# Designing a minibinder against a putative thioesterase from Prevotellaceae

This site poses a mixed chemical problem. Methionine, isoleucine and phenylalanine side chains offer nonpolar surface, but they lie among arginines and a glutamate, which are costly to strip of water unless they find polar partners. A binder must cover the first group while accommodating the second. Here the target is a putative thioesterase from Prevotellaceae, possibly a single domain of it, and the binder has 85 residues. All structures and binding effects that follow are computed, and none is measured.

Target sequence: MKKIINPYLGKKGYKCICCSPDNPIGLHLQFWEEGDEVLTKWSPSENYQGWVDTLHGGVIAMLMDEVAGWVVNRKLQTAGMTTRLDVKYRQPVMTTEPLITIKGHISAQRRNIVTIHLTLENAKSEICDEADATYFTFGPERAKEMGFDGCAVEGEE

Starting binder: QDISDMSYDEIIAALRRLIAIAEDDDSSFEELQEAFAIAVDFVDVMQRILDENDDDDDEEVDRVYNYFAEAFEAAFHAIFRHRRQ

Here is the predicted structure of the unmutated complex.
Amino acid sequence: MKKIINPYLGKKGYKCICCSPDNPIGLHLQFWEEGDEVLTKWSPSENYQGWVDTLHGGVIAMLMDEVAGWVVNRKLQTAGMTTRLDVKYRQPVMTTEPLITIKGHISAQRRNIVTIHLTLENAKSEICDEADATYFTFGPERAKEMGFDGCAVEGEE
Amino acid sequence: QDISDMSYDEIIAALRRLIAIAEDDDSSFEELQEAFAIAVDFVDVMQRILDENDDDDDEEVDRVYNYFAEAFEAAFHAIFRHRRQ
């Protein structure tokens, strides 16, 4: 498992709620690559509940979308835009989970339209949620205009 | 007209109109937002066309898709540049 280097650090205006270390209310997520997958790990808390003791479904969707964007950055070395996110909530995720794992991989790619399949696993490795994200990806010049200039892992620089 | 009922020629005509809006320096932000929303609606149509022709070197599929990709990128970047001015 190789740690992905955050390519957005120091970019003007970068305060992503999921991954920016400079967002004071953010989740400060970090990401890893393992085979075909990109993943993050996160410990929820009662501050992120929807119903009492359960993780908010919108927070789950936000985590899913974030991992999908990092799959595009790392696997396709470009930026993209989410055009659709379809989440299936199979079982509750408790805010007391010690650690959850969100994983994503490219499941289909036709031209600039990319589908990413995502899962959220609890600490027992049970799949609690699944999603499919659809991305439109940009060429490298357009991605640079958006602030993306590459996505490496530690040791690859 | 419902997007799902459009012929390839009708799709291309619609996409060319979106490109014209996106490339017109006089387009309002509202016009750019509307053009982009329409381009996003075509994503599902393009996925369906590509899925139906995944083993095919159909030049008309290529032509339709290339107009879609151009419209999507042009509309998105026109909005992006407008916001950063």

The binder meets the target mainly through its second and third helices. Across from them, the target's strands carry M81, T83, R84, R110, I113 and F136, its loops carry R111, N112 and F138, and R142, E145 and M146 are helical. Every mutation is in the binder, and each variant is built on the best design so far and compared with it.

## D54→G

For the D54→G variant, predicted affinity for the target stays about level with that of the starting design. D54, in the loop after helix 2, forms a salt bridge with the target's R110, whereas glycine makes no lasting contact. Farther away, the binder's H77 gains a hydrogen bond to the target's R142 and loses touch with M146.

The loop's salt bridge seems dispensable, perhaps because the binder's D51 also pairs with R110. The mutation is not kept.

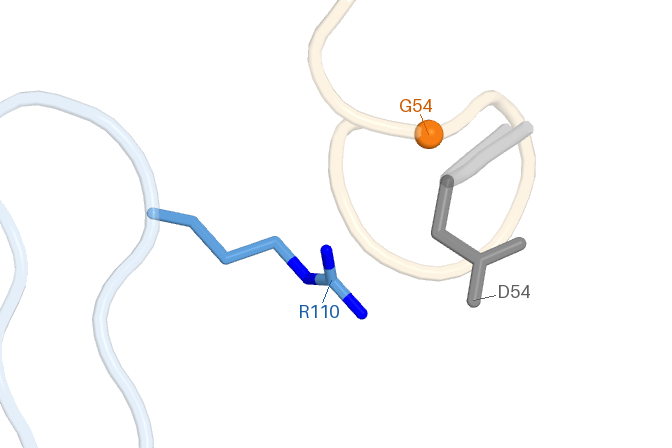
D54→G beside the target's R110, with the old side chain in gray, the new one in orange and target residues in blue. Throughout, dashed lines are the polar contacts of just the one model drawn; a bond that most other predictions lack is treated as absent in the text.

## D51→L + Y65→Q + E73→A

The D51→L + Y65→Q + E73→A mutant should, by prediction, bind the target far less avidly than the starting design. In helix 2, leucine only grazes the target's R110, and the salt bridges from both D51 and D54 disappear. In helix 3, Y65 lies against the target's R111 and I113 and hydrogen-bonds to N112, including its backbone. Glutamine retains R111 and a bond to N112, but loses I113 and the backbone bond. Alanine at 73 gives up contact with the target's F136 and the salt bridge to R142.

Polar and nonpolar contacts vanish together, so no single mutation can be blamed. None is carried forward.

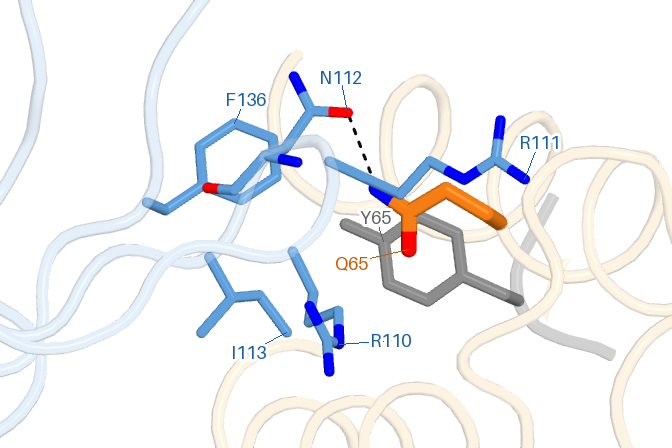
Y65→Q with the target's R110, R111, N112, I113 and F136.

## H77→F

Taken alone, H77→F may well make the binder hold the target more tightly, according to the prediction. H77, late in helix 3, touches the target's R142 and M146. Phenylalanine keeps these and also reaches F138 and E145, while the binder's R81 gains a salt bridge to E145.

A larger, nonpolar ring probably suits this spot because it can lie against aromatic and methionine side chains, and against the carbon stems of charged ones, with no polar atoms of its own to satisfy. This variant becomes the best design so far.

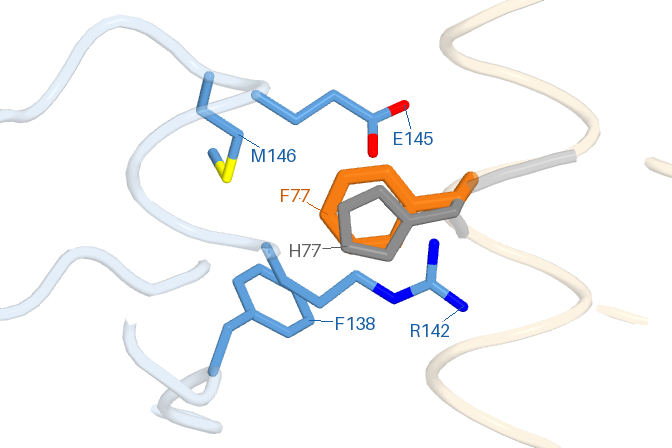
H77→F with the target's F138, R142, E145 and M146.

## V40→S + L50→F + A69→T

Here's what V40→S + L50→F + A69→T does to this binder: it sharply lowers predicted affinity. In helix 2, serine loses the faint contact V40 has with the target's T83. L50 rests against the target's R110 and R111, with a backbone hydrogen bond to R110, but phenylalanine keeps only the packing against R110. The neighbouring D51 also loses its salt bridge. In helix 3, threonine meets the target's F136 as alanine does.

The binder's M46 gains contact with the target's I113, evidently too little to compensate. A rigid ring may fit the arginines poorly, though the other mutations could contribute. All are dropped.

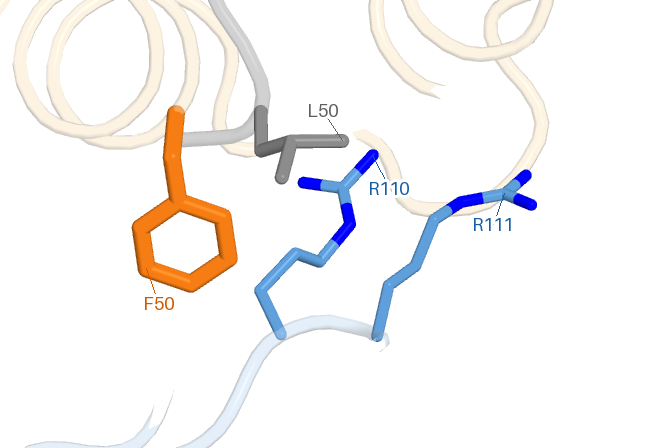
L50→F with the target's R110 and R111.

## D24→N

Under D24→N, the interface is expected to become neither appreciably stronger nor weaker. Position 24 lies in a binder loop, and neither aspartate nor asparagine makes a stable contact with the target. Removing a charge away from the interface appears to matter little, and D24 stays.

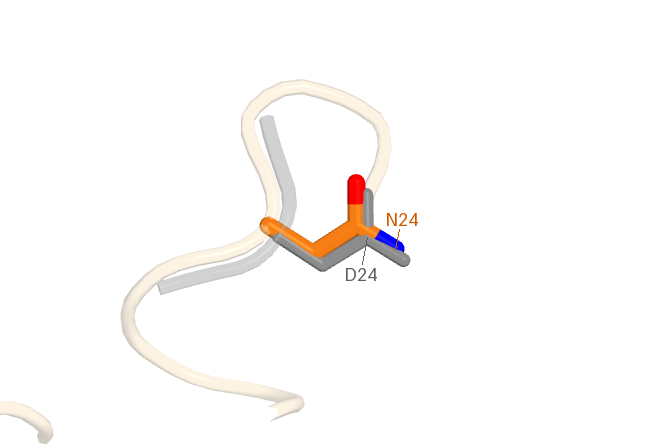
D24→N, with no target residue near enough to be drawn.

## L50→F + F77→Y

For the L50→F + F77→Y variant, computed affinity falls steeply relative to the best design so far. This time phenylalanine at 50 preserves leucine's contacts. D51 again loses its bridge to the target's R110, although the binder's N53 and D56 pick up polar contacts with that arginine. Tyrosine at 77 stays against the target's R142 and E145 but leaves F138 and M146, and the binder's R81 no longer pairs with E145.

The added hydroxyl may favor a more polar setting, drawing the ring off its nonpolar partners. Its cost cannot be separated from that of L50→F, and neither is kept.

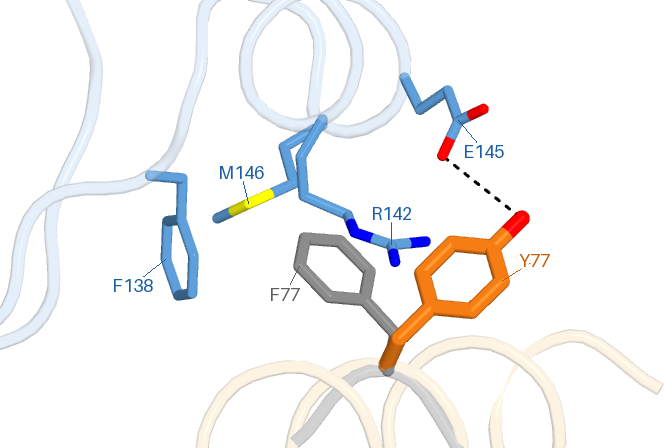
F77→Y with the target's F138, R142, E145 and M146.

## D51→G + F68→M

The D51→G + F68→M mutant is expected to bind much less avidly than the best design so far. Glycine removes the salt bridge to the target's R110 and tends to destabilize helices. Methionine at 68, in helix 3, keeps phenylalanine's contact with the target's F136 and adds I113.

Elsewhere the binder's V43 leaves T83, L50 leaves R111, and Y65 loses a hydrogen bond to N112. New contacts form from the binder's M46, Q47 and D56 to the target's I113, T115 and R110, respectively. The pattern suggests that helix 2 settles differently, and shows that added contacts need not improve a prediction. Both mutations are discarded.

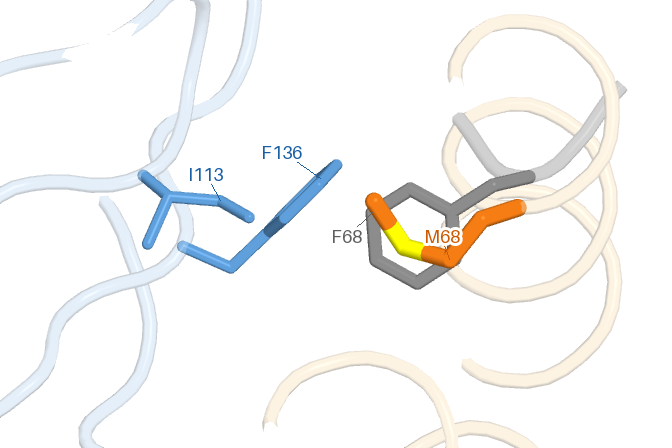
F68→M with the target's I113 and F136.

## F76→L + F77→L

Taken as a pair, F76→L + F77→L may well bind less tightly in the model than the best design so far. F76, in helix 3, spans the target's M81, F138 and M146, and leucine fails to reach M146. At 77, leucine retains only R142. The binder's F72 also loses the target's F138.

Leucine is hydrophobic too, so the likely shortfall is in reach and flat surface. Both phenylalanines stay.

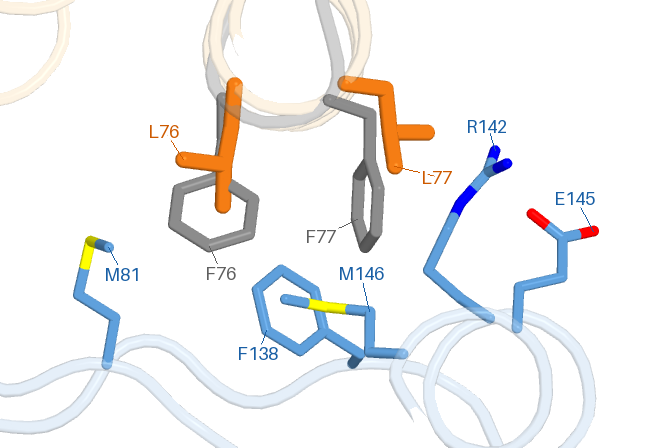
F76→L + F77→L with the target's M81, F138, R142, E145 and M146.

## Q47→I + D57→G + D58→N

Here's what Q47→I + D57→G + D58→N does in the prediction: it raises affinity. Q47, in helix 2, touches the target's I113, and isoleucine extends that contact to R110. The binder's D51 now nestles against R110 as well, while L50 loses its backbone hydrogen bond there. Loop positions 57 and 58 make no lasting target contact before or after.

Isoleucine plausibly complements I113 and the carbon stem of R110 better than an amide does. However, the loop mutations also alter flexibility and thin out a very acidic stretch, so the credit belongs to the set. All three enter the best design so far.

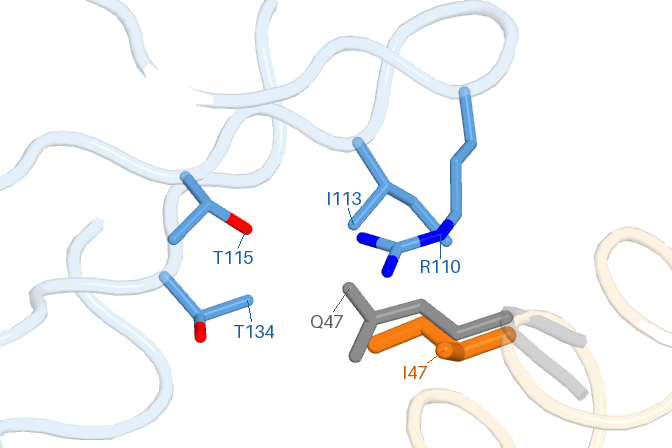
Q47→I with the target's R110, I113, T115 and T134.

## F36→A + L50→A + A69→D

Under F36→A + L50→A + A69→D, the modelled interface becomes much weaker. Alanine at 36, in helix 2, abandons the target's M81, and alanine at 50 keeps R110 but loses R111. Aspartate at 69 contacts the target's N112 in place of F136, and the binder's Y65 loses its hydrogen bonds to N112. The binder's M46 and N66 gain contacts with the target's I113 and R111, respectively.

Trimming hydrophobic side chains and putting a carboxylate beside an aromatic face could each be costly. The variant is set aside.

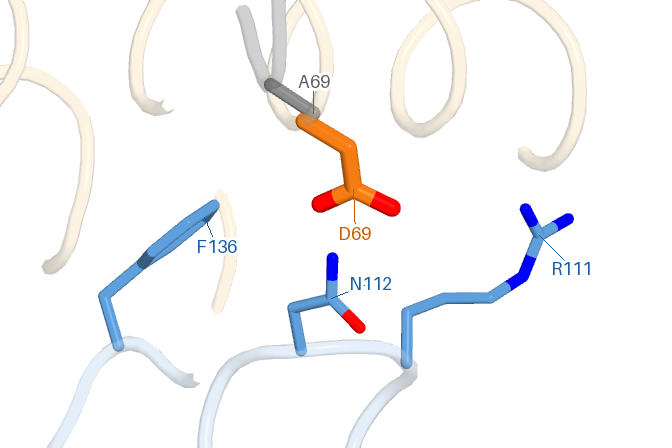
A69→D with the target's R111, N112 and F136.

## F36→W + Y65→W + A69→L

For the F36→W + Y65→W + A69→L variant, predicted affinity drops far below that of the best design so far. W36 still meets the target's M81, and L69 still meets F136. W65 lies against R111, N112 and I113, but without tyrosine's hydrogen bonds. The binder's F68 and F72 lose the target's I113 and F138, respectively.

Every mutation adds bulk, which may hold helix 3 away from its partners. None is retained.

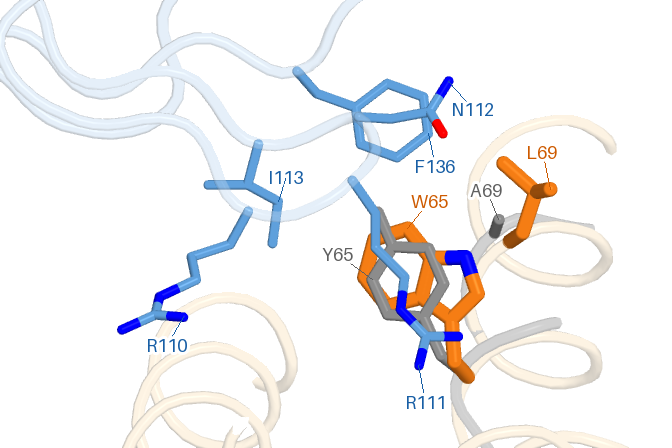
Y65→W + A69→L with the target's R110, R111, N112, I113 and F136.

## F72→V + F77→Y

The F72→V + F77→Y mutant should bind less avidly than the best design so far, as computed. F72, midway along helix 3, reaches the target's T83, F136 and F138, whereas the shorter valine touches only F136. Tyrosine at 77 once more loses F138 and M146. The binder's V40 gains the target's T83, while F80 loses E145.

Both positions thus let go of F138, a plausible reason for the decline. The phenylalanines remain.

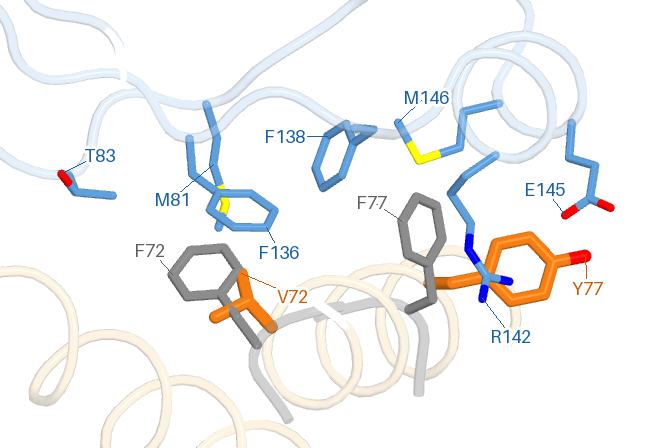
F72→V + F77→Y with the target's M81, T83, F136, F138, R142, E145 and M146.

## D26→G + F36→L

Taken together, D26→G + F36→L may well tighten binding, the prediction suggests. Loop position 26 has no stable target contact as either residue. Leucine at 36 keeps phenylalanine's contact with the target's M81, and the binder's F72 now reaches M81 too.

The smaller side chain may leave room for F72 to settle in, or glycine may ease the loop. This variant cannot distinguish the two, and both mutations join the best design so far.

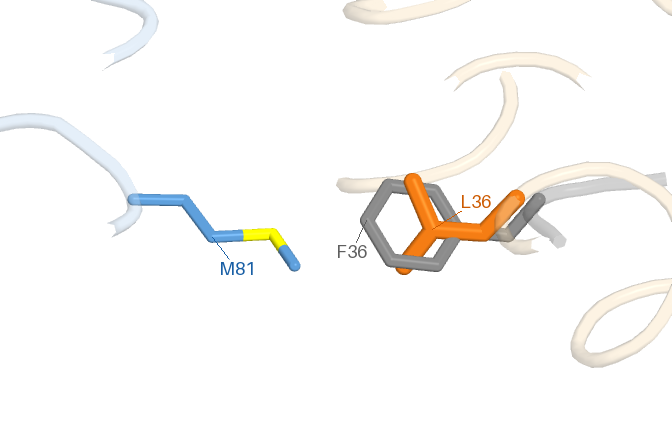
F36→L with the target's M81.

## L50→E + F72→H

Here's what L50→E + F72→H is predicted to do: it greatly lowers affinity. Glutamate at 50 keeps leucine's contacts with the target's R110 and R111 and even adds a salt bridge to R111. Histidine at 72 retains F136 but loses M81, T83 and F138.

A smaller, polar ring probably serves this largely nonpolar patch poorly, and the new salt bridge may not repay the cost of taking glutamate out of water. Neither mutation is kept.

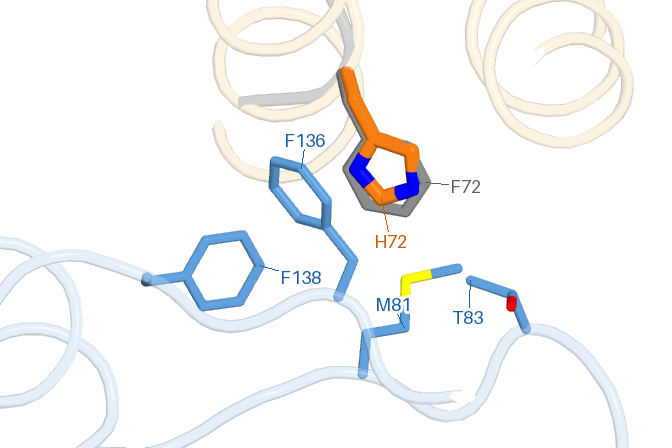
F72→H with the target's M81, T83, F136 and F138.

## E73→V

Under E73→V, the computed interface is about as strong as in the best design so far. E73 lies against the target's F138 and R142 and forms a salt bridge with the latter. Valine keeps the packing, gives up the bridge and adds F136. The extra nonpolar contact may offset the lost charge pair, and E73 stays.

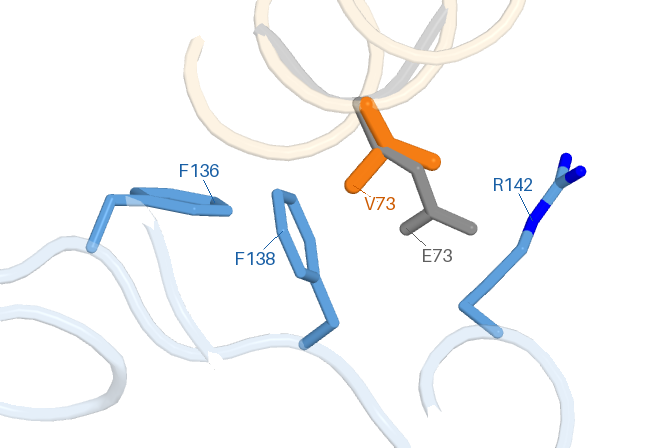
E73→V with the target's F136, F138 and R142.

## The final design

The best design overall carries D26→G + F36→L + Q47→I + D57→G + D58→N + H77→F. It is predicted to bind far better than the starting design, and its interface is modelled with confidence.

Final binder: QDISDMSYDEIIAALRRLIAIAEDDGSSFEELQEALAIAVDFVDVMIRILDENDDDGNEEVDRVYNYFAEAFEAAFFAIFRHRRQ

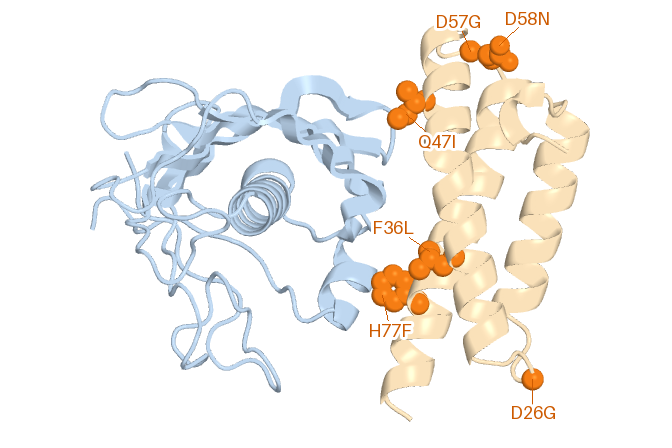
The whole final complex, with the target in pale blue, the binder in pale orange and side chains that differ from the start as orange spheres.

## What this target wants from a binder

The predictions favor a broad aromatic face on helix 3. The binder's F68, F72, F76, F77 and F80 together cover the target's nonpolar stretch from I113 and F136 through M81 and F138 to M146. Phenylalanine at 77 has the clearest support, since its gain is seen in isolation. Variants with smaller or more polar residues at 72, 76 or 77 fare worse.

On helix 2, they favor medium-sized aliphatic side chains: L36 against the target's M81, V43 and I47 against I113, and L50 against the stems of R110 and R111. Variants that replace the small A69 beside the target's F136, or the Y65 that hydrogen-bonds to N112, all predict much weaker binding. These preferences come from combined mutations or, for V43, from contacts alone, so they are less certain.

Among the charges, the predictions favor keeping D51 opposite the target's R110, as every variant that loses this bridge falls sharply, although always alongside other changes. The bridges from D54 and E73 look replaceable, and those from the binder's D44, D62 and R81 to the target's R84, R111 and E145 are not tested directly. The changes to avoid are those that crowd positions 65 and 69, strip side chains back from the target, or give up aromatic coverage in exchange for a polar contact.